The binder covers a mostly helical surface of the ABC transporter Uup C-terminal domain-containing protein, where aromatic and aliphatic side chains lie among charged ones.

The target sequence is: MHQNIDNEIRNTEQELMHLGSCTTKGLTDEEIAQQDERFFLAIEKLKWLKGRRDVRMNKTFNHEIVNNL

The binder, an antibody Fv, starts as: VH: EVQLVESGGALVQPGRSLRLSCAASGFTFNSYSMHWVRQAPGKGLEWVSGISGGGGDTGYADSVKGRFTISRDNAKNSLYLQVNSLRAEDTALYYCVKSYSRGGGGPYINGSLLYWGQGTLVTVSS VL: DIVMTQFPLSLPVTPGEPASISCRSSQSLLFFPDFYALDWYLQKPGQSPQLLIYLSRRRFSGVPDRFSGSGSGTDFTLKISRVEAEDVGVYYCMQQYTGNTFGQGTRLEIK

This is the structural model for those sequences.
């Protein structure tokens, strides 16, 4: 379960890097808008996945923050 | 077409309250986080408050925390901001803003502010 | 709390010339490799703000390609390769890493 979240984060980051390298040269206005939609959906997915991972890590991080003060 | 129409701004005395409203159309309202951003006359933009698509997560700027309450009615496609204990520094044009983000999932869940209404003016003056 | 600082605060430009606006954050905004949680907005006179650039470098739909964003870590730049009269307004950076925080704005004017 936790390994699946980390793998999904990696896969989503790779998708975002791919989408971010795509040119809009020669694309129609509709195709550019579709690329923006895909990018925003991938961003939302990544934020959601990182939020789930950070709930898991919050237990560890909270202890570590208190100890390092 | 996304449309956001704010209302409820008025001239009021300090210490009074107002309820700002935003009527939304042209998108699936309950799927997106919504925000209030304000701009004092001649000044810059200040994020005020945000609420997740389902309404379960809210956030506030320190300057309004405890005085302002954001809410939404997904059945009416409406966003609200209850603004209490108004002060002169709350004088501003208040924008309703649609984000692409759903909200939730911890401190990393915020999104670009895609669509803005025209704003509703709140003036707090003796 | 993340503090966002813009400079310059006022930028007079001759039409046809390039313009560059800087934004600095008090901490890293790295979201994923080469992308930072930093947006650029333009507020034209008498209008609501509009999104120009998201995640530091990606141009939003309908934004002319003379606008570009760059930067890394804590230092970000919006560039306009050739300023046009319609580009007049106030430019804001905004971090979306945790919460939402705007810079104080850069007023671009034709001199």
């Amino acid at each position: 379960m936790h390994q699946n979240i980390d793998n999904e984060i990696r896969n989503t980051e790779q998708e975002l890097m791919h989408l971010g390298s795509c040119t809009t040269k020669g694309l129609t206005d509709e195709e550019i808008a579709q690329q923006d939609e895909r990018f925003f959906l991938a961003i939302e997915k990544l934020k959601w996945l990182k939020g789930r991972r950070d709930v898991r890590m919050n237990k560890t991080f909270n202890h570590e923050i208190v100890n390092n003060l | 077409e996304v449309q956001l129409v704010e209302s409820g701004g008025a001239l009021v005395q300090p210490g009074r309250s107002l309820r700002l409203s935003c009527a939304a159309s042209g998108f699936t309202f309950n799927s997106y986080s919504m925000h209030w951003v304000r701009q004092a006359p001649g000044k810059g933009l200040e994020w005020v408050s945000g609420i997740s698509g389902g309404g379960g997560d809210t956030g506030y700027a320190d300057s309004v925390k405890g005085r302002f309450t954001i809410s939404r009615d997904n059945a009416k496609n409406s966003l609200y901001l209850q603004v209490n204990s108004l002060r002169a520094e709350d004088t501003a044009l208040y924008y309703c803003v649609k984000s692409y983000s759903r909200g939730g999932g911890g401190p990393y869940i915020n999104g670009s502010l895609l669509y803005w209404g025209q704003g509703t003016l709140v003036t707090v003056s003796s | 709390d993340i503090v966002m600082t813009q400079f310059p605060l006022s930028l007079p430009v001759t039409p046809g010339e390039p313009a560059s606006i800087s934004c600095r954050s008090s901490q890293s905004l790295l979201f994923f490799p080469d992308f930072y949680a930093l947006d650029w907005y333009l507020q034209k006179p008498g209008q609501s703000p509009q999104l120009l650039i998201y995640l530091s470098r990606r141009r939003f739909s309908g934004v002319p390609d003379r606008f570009s964003g760059s930067g890394s870590g804590t230092d970000f730049t919006l560039k306009i390769s050739r300023v046009e009269a319609e580009d007049v307004g106030v430019y804001y950076c905004m971090q979306q890493y945790t919460g939402n925080t705007f810079g104080q704005g850069t007023r671009l004017e034709i001199k």

Numbering runs sequentially along each chain, without an antibody scheme. Binder residues are marked heavy or light, and all others belong to the target. Every structure and binding outcome here comes from computation, and none has been measured. Each mutant is compared with the baseline, the best design so far.

## Light 31 and 54

What happens on changing light phenylalanine 31 to threonine in CDR-L1 and light tyrosine 54 to lysine in the framework? The starting design has no reliable placement on the target, so its contacts are unknown. The pair is predicted to weaken binding. The mutant cannot be placed reliably either, leaving the cause open.

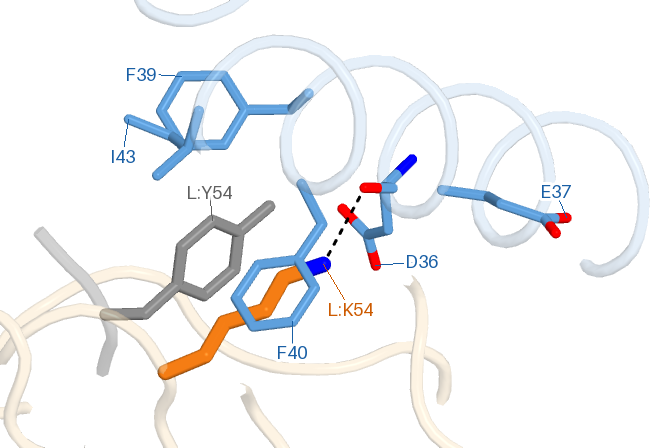
Light tyrosine 54 to lysine, with the old side chain gray, the new one orange, and target residues including Asp36, Phe39 and Phe40 blue. The close-ups each come from a single predicted structure, whose polar contacts are dashed; the text counts only contacts that most of the models share.

## Heavy 100 and light 58

How about heavy tyrosine 100 to isoleucine in CDR-H3, with light arginine 58 to isoleucine in CDR-L2? This mutant is predicted to impair binding. It gives up a ring and a positive charge, but no trustworthy structure shows which matters.

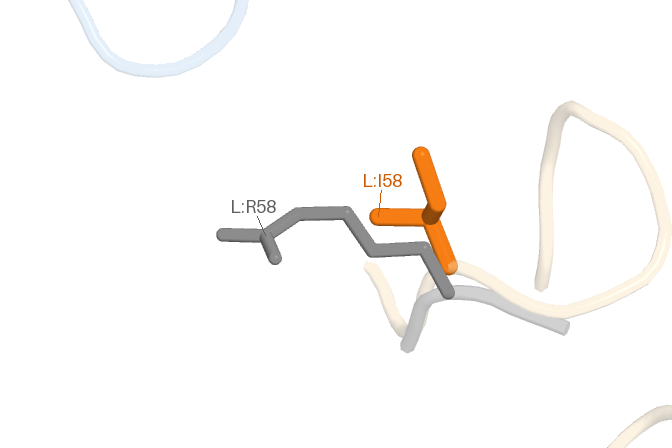
Light arginine 58 to isoleucine, with the old binder laid onto the new pose and no target residue near enough to draw.

## Light 31

What does light phenylalanine 31 to proline do alone? It is predicted to leave binding about the same. Proline restricts the loop's backbone, but the binder's position remains uncertain, and the edit is dropped.

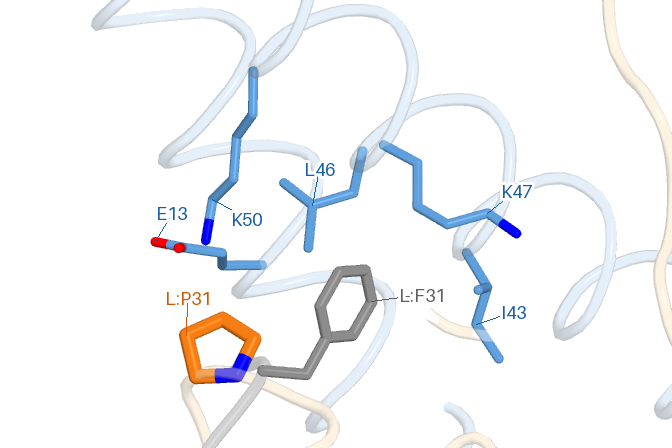
Light phenylalanine 31 to proline, near target Leu46, Lys47 and Lys50.

## Heavy 114 and light 59

What follows from heavy leucine 114 to phenylalanine in CDR-H3 and light arginine 59 to methionine in CDR-L2? The combination is predicted to destabilize the complex, with no dependable contacts to explain why.

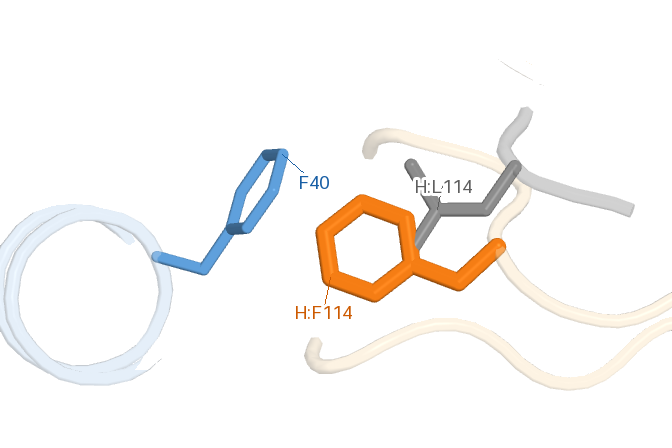
Heavy leucine 114 to phenylalanine, beside target Phe40.

## Light 32 and 61

How does the design respond to light phenylalanine 32 to isoleucine in CDR-L1 and light serine 61 to phenylalanine in CDR-L2? Predicted binding is essentially unchanged, so the start remains the baseline. This mutant can be placed, however. Light Ile32 rests against target Glu13 and Leu16, while light Phe61 meets Asp29, Ile32 and Ala33 and makes a backbone hydrogen bond to Asp36.

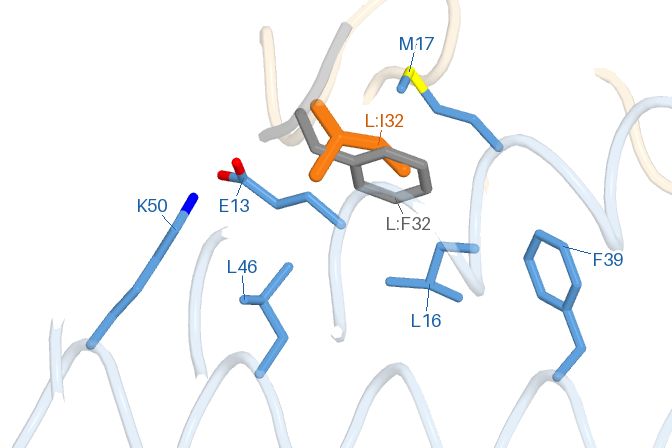
Light phenylalanine 32 to isoleucine, near target Glu13, Leu16 and Met17.

## Heavy 102

What comes of heavy arginine 102 to tyrosine in CDR-H3, where the old contacts are again unknown? The edit is predicted to improve binding, and this mutant becomes the baseline. In a now credible pose, heavy Tyr102 lies against target Glu44, Lys45 and Trp48. A neutral ring probably suits the tryptophan and the carbon stems of the charged residues better than arginine, which Lys45 could repel.

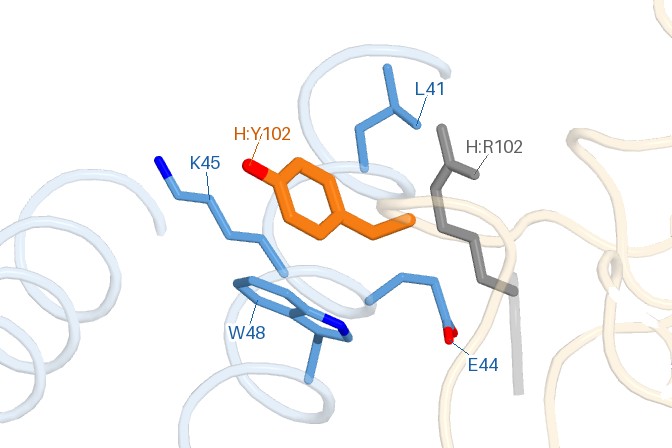
Heavy arginine 102 to tyrosine near target Glu44, Lys45 and Trp48, with the old binder laid onto the new pose.

## Heavy 102 and 114

What about heavy tyrosine 102 to histidine with heavy leucine 114 to tryptophan? The tyrosine touches target Glu44, Lys45 and Trp48, and the leucine touches Phe40. The pair is predicted to destabilize the complex severely, and the pose becomes unreliable. Histidine offers less nonpolar surface and tryptophan may crowd Phe40, but their effects cannot be separated.

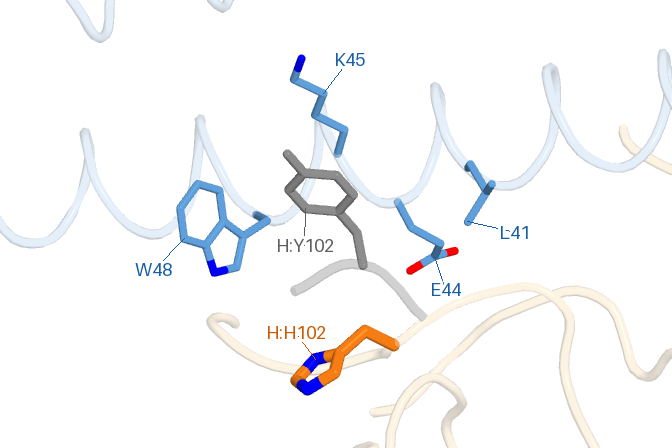
Heavy tyrosine 102 to histidine near target Glu44, Lys45 and Trp48, with the mutant laid onto the earlier pose.

## Heavy 110 and light 55

What is the effect of heavy asparagine 110 to serine in CDR-H3 and light leucine 55 to phenylalanine in CDR-L2? The asparagine makes a backbone hydrogen bond to target Lys47, and the leucine sits on Phe39 and Ile43. Together the edits are predicted to strengthen binding, and both join the baseline.

Heavy Ser110 keeps the backbone bond and adds a hydrogen bond to Lys47, while light Phe55 brings a ring to the leucine's hydrophobic patch. Nearby, light Phe32 gains Phe39 and Ile43, and light Phe31 trades Ile43 for a backbone hydrogen bond to Lys50. Either the polar bonds or fuller packing could be responsible.

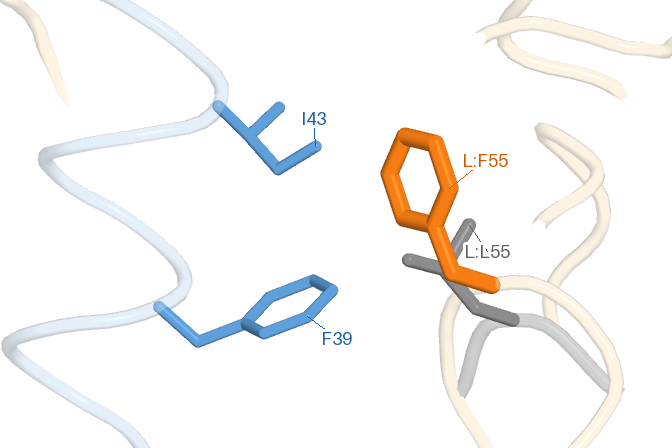
Light leucine 55 to phenylalanine, beside target Phe39 and Ile43.

## Light 32

Does adding a hydroxyl, light phenylalanine 32 to tyrosine, make a difference? The old ring nestles among target Glu13, Leu16, Met17, Phe39, Ile43 and Leu46. The edit is predicted to weaken binding. Tyrosine retains only Glu13, and light Pro33 loses Met17. This largely greasy pocket probably cannot repay the cost of burying a polar group.

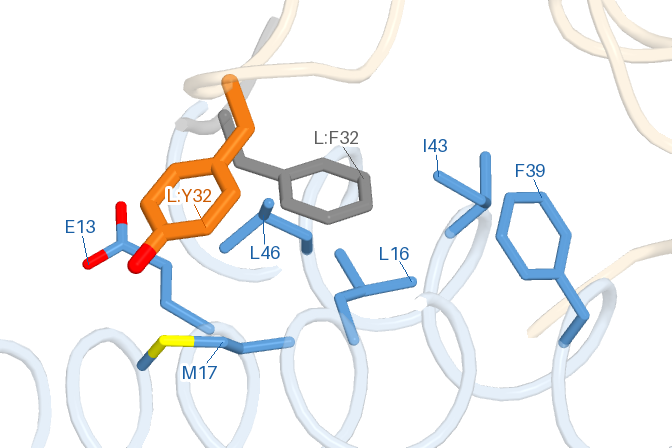
Light phenylalanine 32 to tyrosine, with target Glu13, Leu16, Met17, Phe39, Ile43 and Leu46.

## Heavy 100

How does heavy tyrosine 100 to glutamate fare? The ring contacts target Glu37, Phe40 and Leu41. Binding is predicted to stay about level, and the baseline stands. Glutamate keeps only Phe40, and heavy Tyr102 loses Lys45 and Trp48, but a new hydrogen bond from heavy Ser101 to Glu44 may compensate.

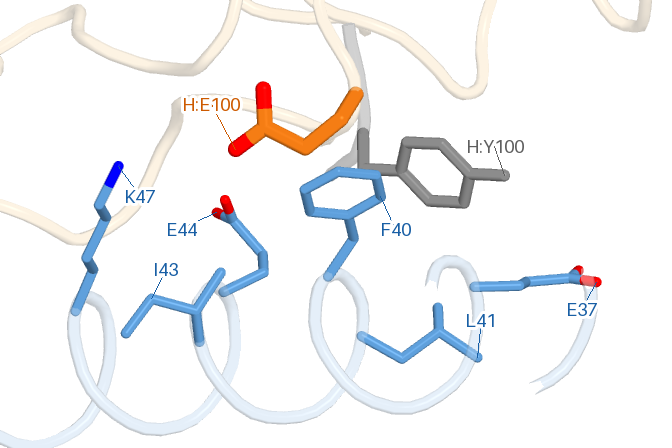
Heavy tyrosine 100 to glutamate, near target Glu37, Phe40 and Leu41.

## Heavy 102 and light 33

What results from heavy tyrosine 102 to lysine plus light proline 33 to leucine in CDR-L1? The tyrosine spans target Glu44, Lys45 and Trp48, and the proline touches Met17. This mutant is predicted to impair binding. Light Leu33 still reaches Met17, but heavy Lys102 holds only Glu44, and backbone hydrogen bonds to Lys47 and Lys50 disappear. A charge near Lys45 or a loosened light-chain loop could be the cause.

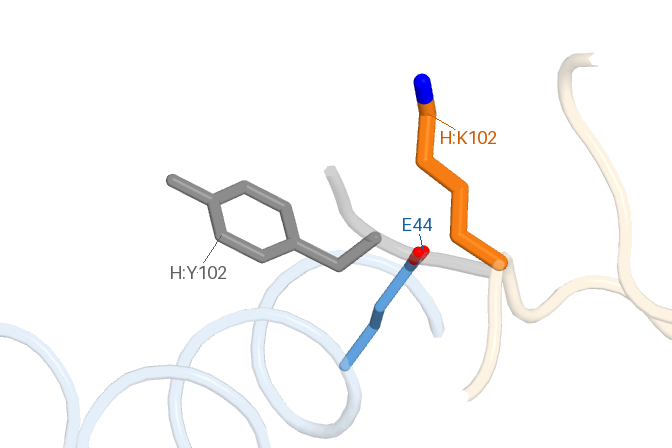
Heavy tyrosine 102 to lysine beside target Glu44, with the old binder laid onto the new pose.

## Heavy 101 and 102

What if the bulk moves along CDR-H3, through heavy serine 101 to tryptophan and heavy tyrosine 102 to serine? The old serine only grazes target Leu41 and Glu44, while the tyrosine covers Glu44, Lys45 and Trp48. The swap is predicted to destabilize the complex. Heavy Trp101 settles against Leu41 and Glu44, but heavy Ser102 merely brushes Glu44. The new packing apparently does not replace what is lost.

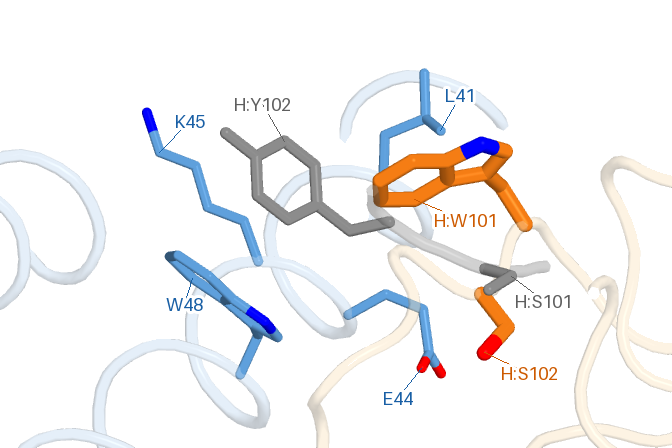
Heavy serine 101 to tryptophan and heavy tyrosine 102 to serine, near target Leu41, Glu44, Lys45 and Trp48.

## Heavy 102 revisited

What does heavy tyrosine 102 to isoleucine do in place of the ring on target Glu44, Lys45 and Trp48? No real change in binding is predicted, and tyrosine stays. Isoleucine keeps Glu44 and Lys45 without Trp48, suggesting that nonpolar bulk matters more here than aromaticity.

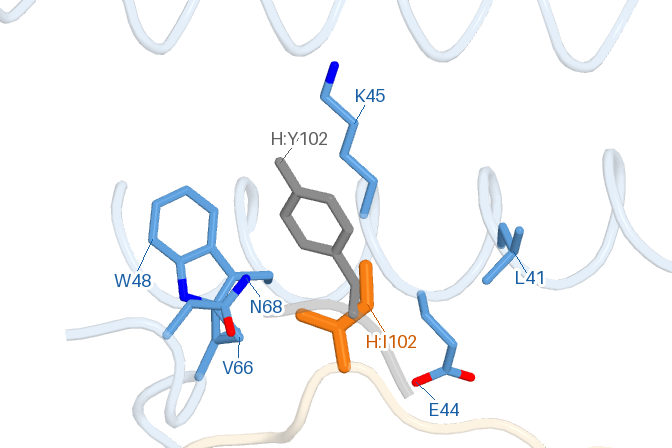
Heavy tyrosine 102 to isoleucine, near target Glu44, Lys45 and Trp48.

## Light 58

How does light arginine 58 to tyrosine play out? The arginine hydrogen-bonds to the backbone of target Leu19 and leans on Gly20 and Phe39. The edit is predicted to weaken binding. Tyrosine preserves that packing but loses the bond, and light Phe32 slips off Phe39 and Ile43. Arginine's long, flexible donor probably fits the target backbone better.

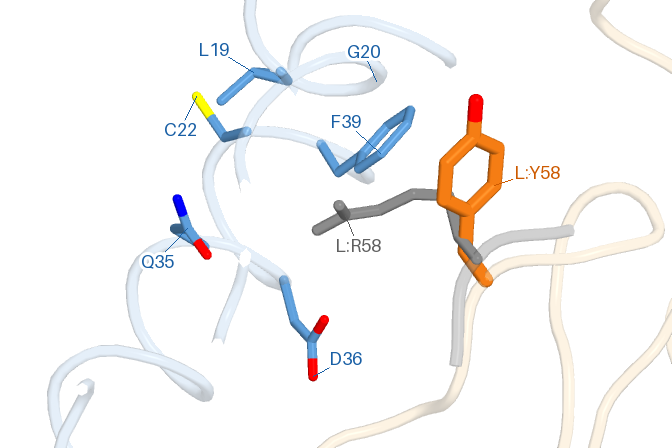
Light arginine 58 to tyrosine, near target Leu19, Gly20, Cys22 and Phe39.

## Heavy 103 and light 60

What happens with heavy glycine 103 to lysine in CDR-H3 and light phenylalanine 60 to tyrosine in CDR-L2? The glycine has no consistent target contact, while the phenylalanine lies on Asp36 and Phe40. The pair is predicted to stabilize the complex and is carried forward. Heavy Lys103 reaches Trp48 and light Tyr60 keeps the old ring's partners, though light Arg58 loses Phe39. Lysine often lies favorably along a tryptophan ring, which may help, but neither edit is tested alone.

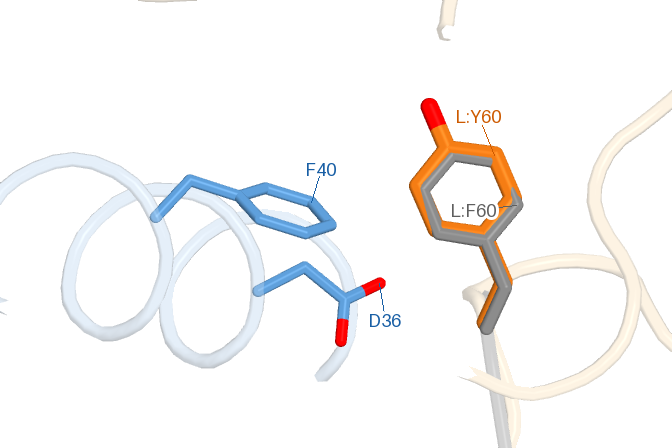
Light phenylalanine 60 to tyrosine, beside target Asp36 and Phe40.

## Heavy 105

Does heavy glycine 105 to aspartate in CDR-H3 matter? The glycine only skims target Trp48. The edit is predicted to leave binding much as it is, and is not kept. Aspartate makes similarly faint contact, so its charge probably faces solvent.

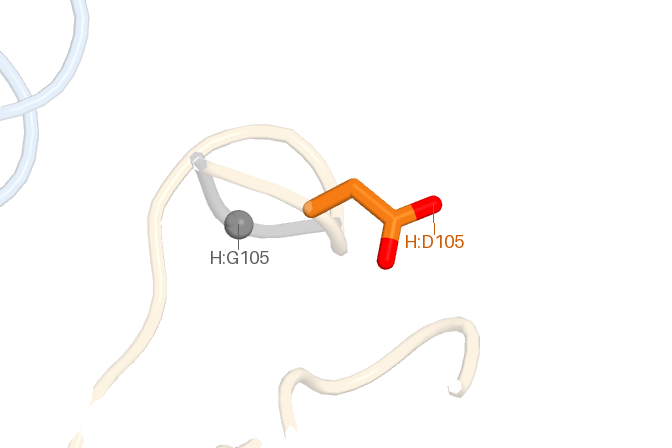
Heavy glycine 105 to aspartate, with no target residue near enough to draw.

## What this target wants

The best design carries heavy Tyr102, Lys103 and Ser110 with light Phe55 and Tyr60. This set is predicted to improve binding greatly over the start, with moderate confidence in the modelled interface.

Its sequence is: VH: EVQLVESGGALVQPGRSLRLSCAASGFTFNSYSMHWVRQAPGKGLEWVSGISGGGGDTGYADSVKGRFTISRDNAKNSLYLQVNSLRAEDTALYYCVKSYSYKGGGPYISGSLLYWGQGTLVTVSS VL: DIVMTQFPLSLPVTPGEPASISCRSSQSLLFFPDFYALDWYLQKPGQSPQLLIYFSRRRYSGVPDRFSGSGSGTDFTLKISRVEAEDVGVYYCMQQYTGNTFGQGTRLEIK

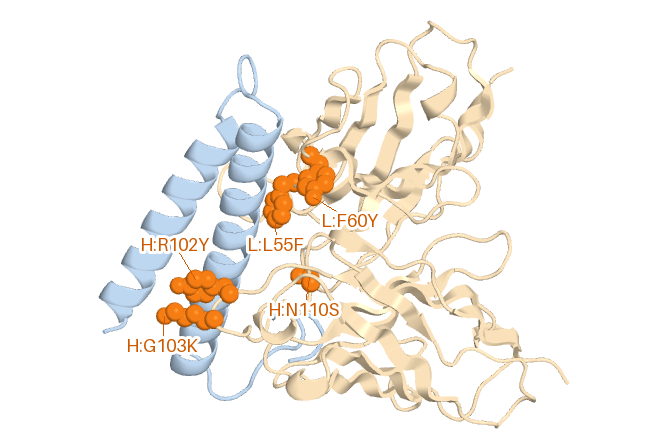
The whole final complex, with the target pale blue, the binder pale orange and side chains that differ from the start as orange spheres.

The predictions favor hydrophobic cover over the target's nonpolar core. Light Phe32 and light Phe55 meet Phe39 and Ile43, while light Tyr54, light Tyr60 and heavy Leu114 gather around Phe40. They also favor a bulky, neutral side chain, tyrosine or isoleucine, at heavy 102, the only position where a lone edit brings a predicted gain. Around this packing, light Arg58 bonds to the backbone of Leu19 and Cys22, heavy Ser110 bonds to Lys47, and heavy Lys103 lies on Trp48, though the latter two are supported only by paired edits.

Heavy 100 and heavy 105 tolerate acidic residues without predicted benefit. The clearest things to avoid are tyrosine at light 32 or light 58. Less directly, the predictions argue against small, polar or positively charged residues at heavy 102, and against larger aromatics at heavy 114.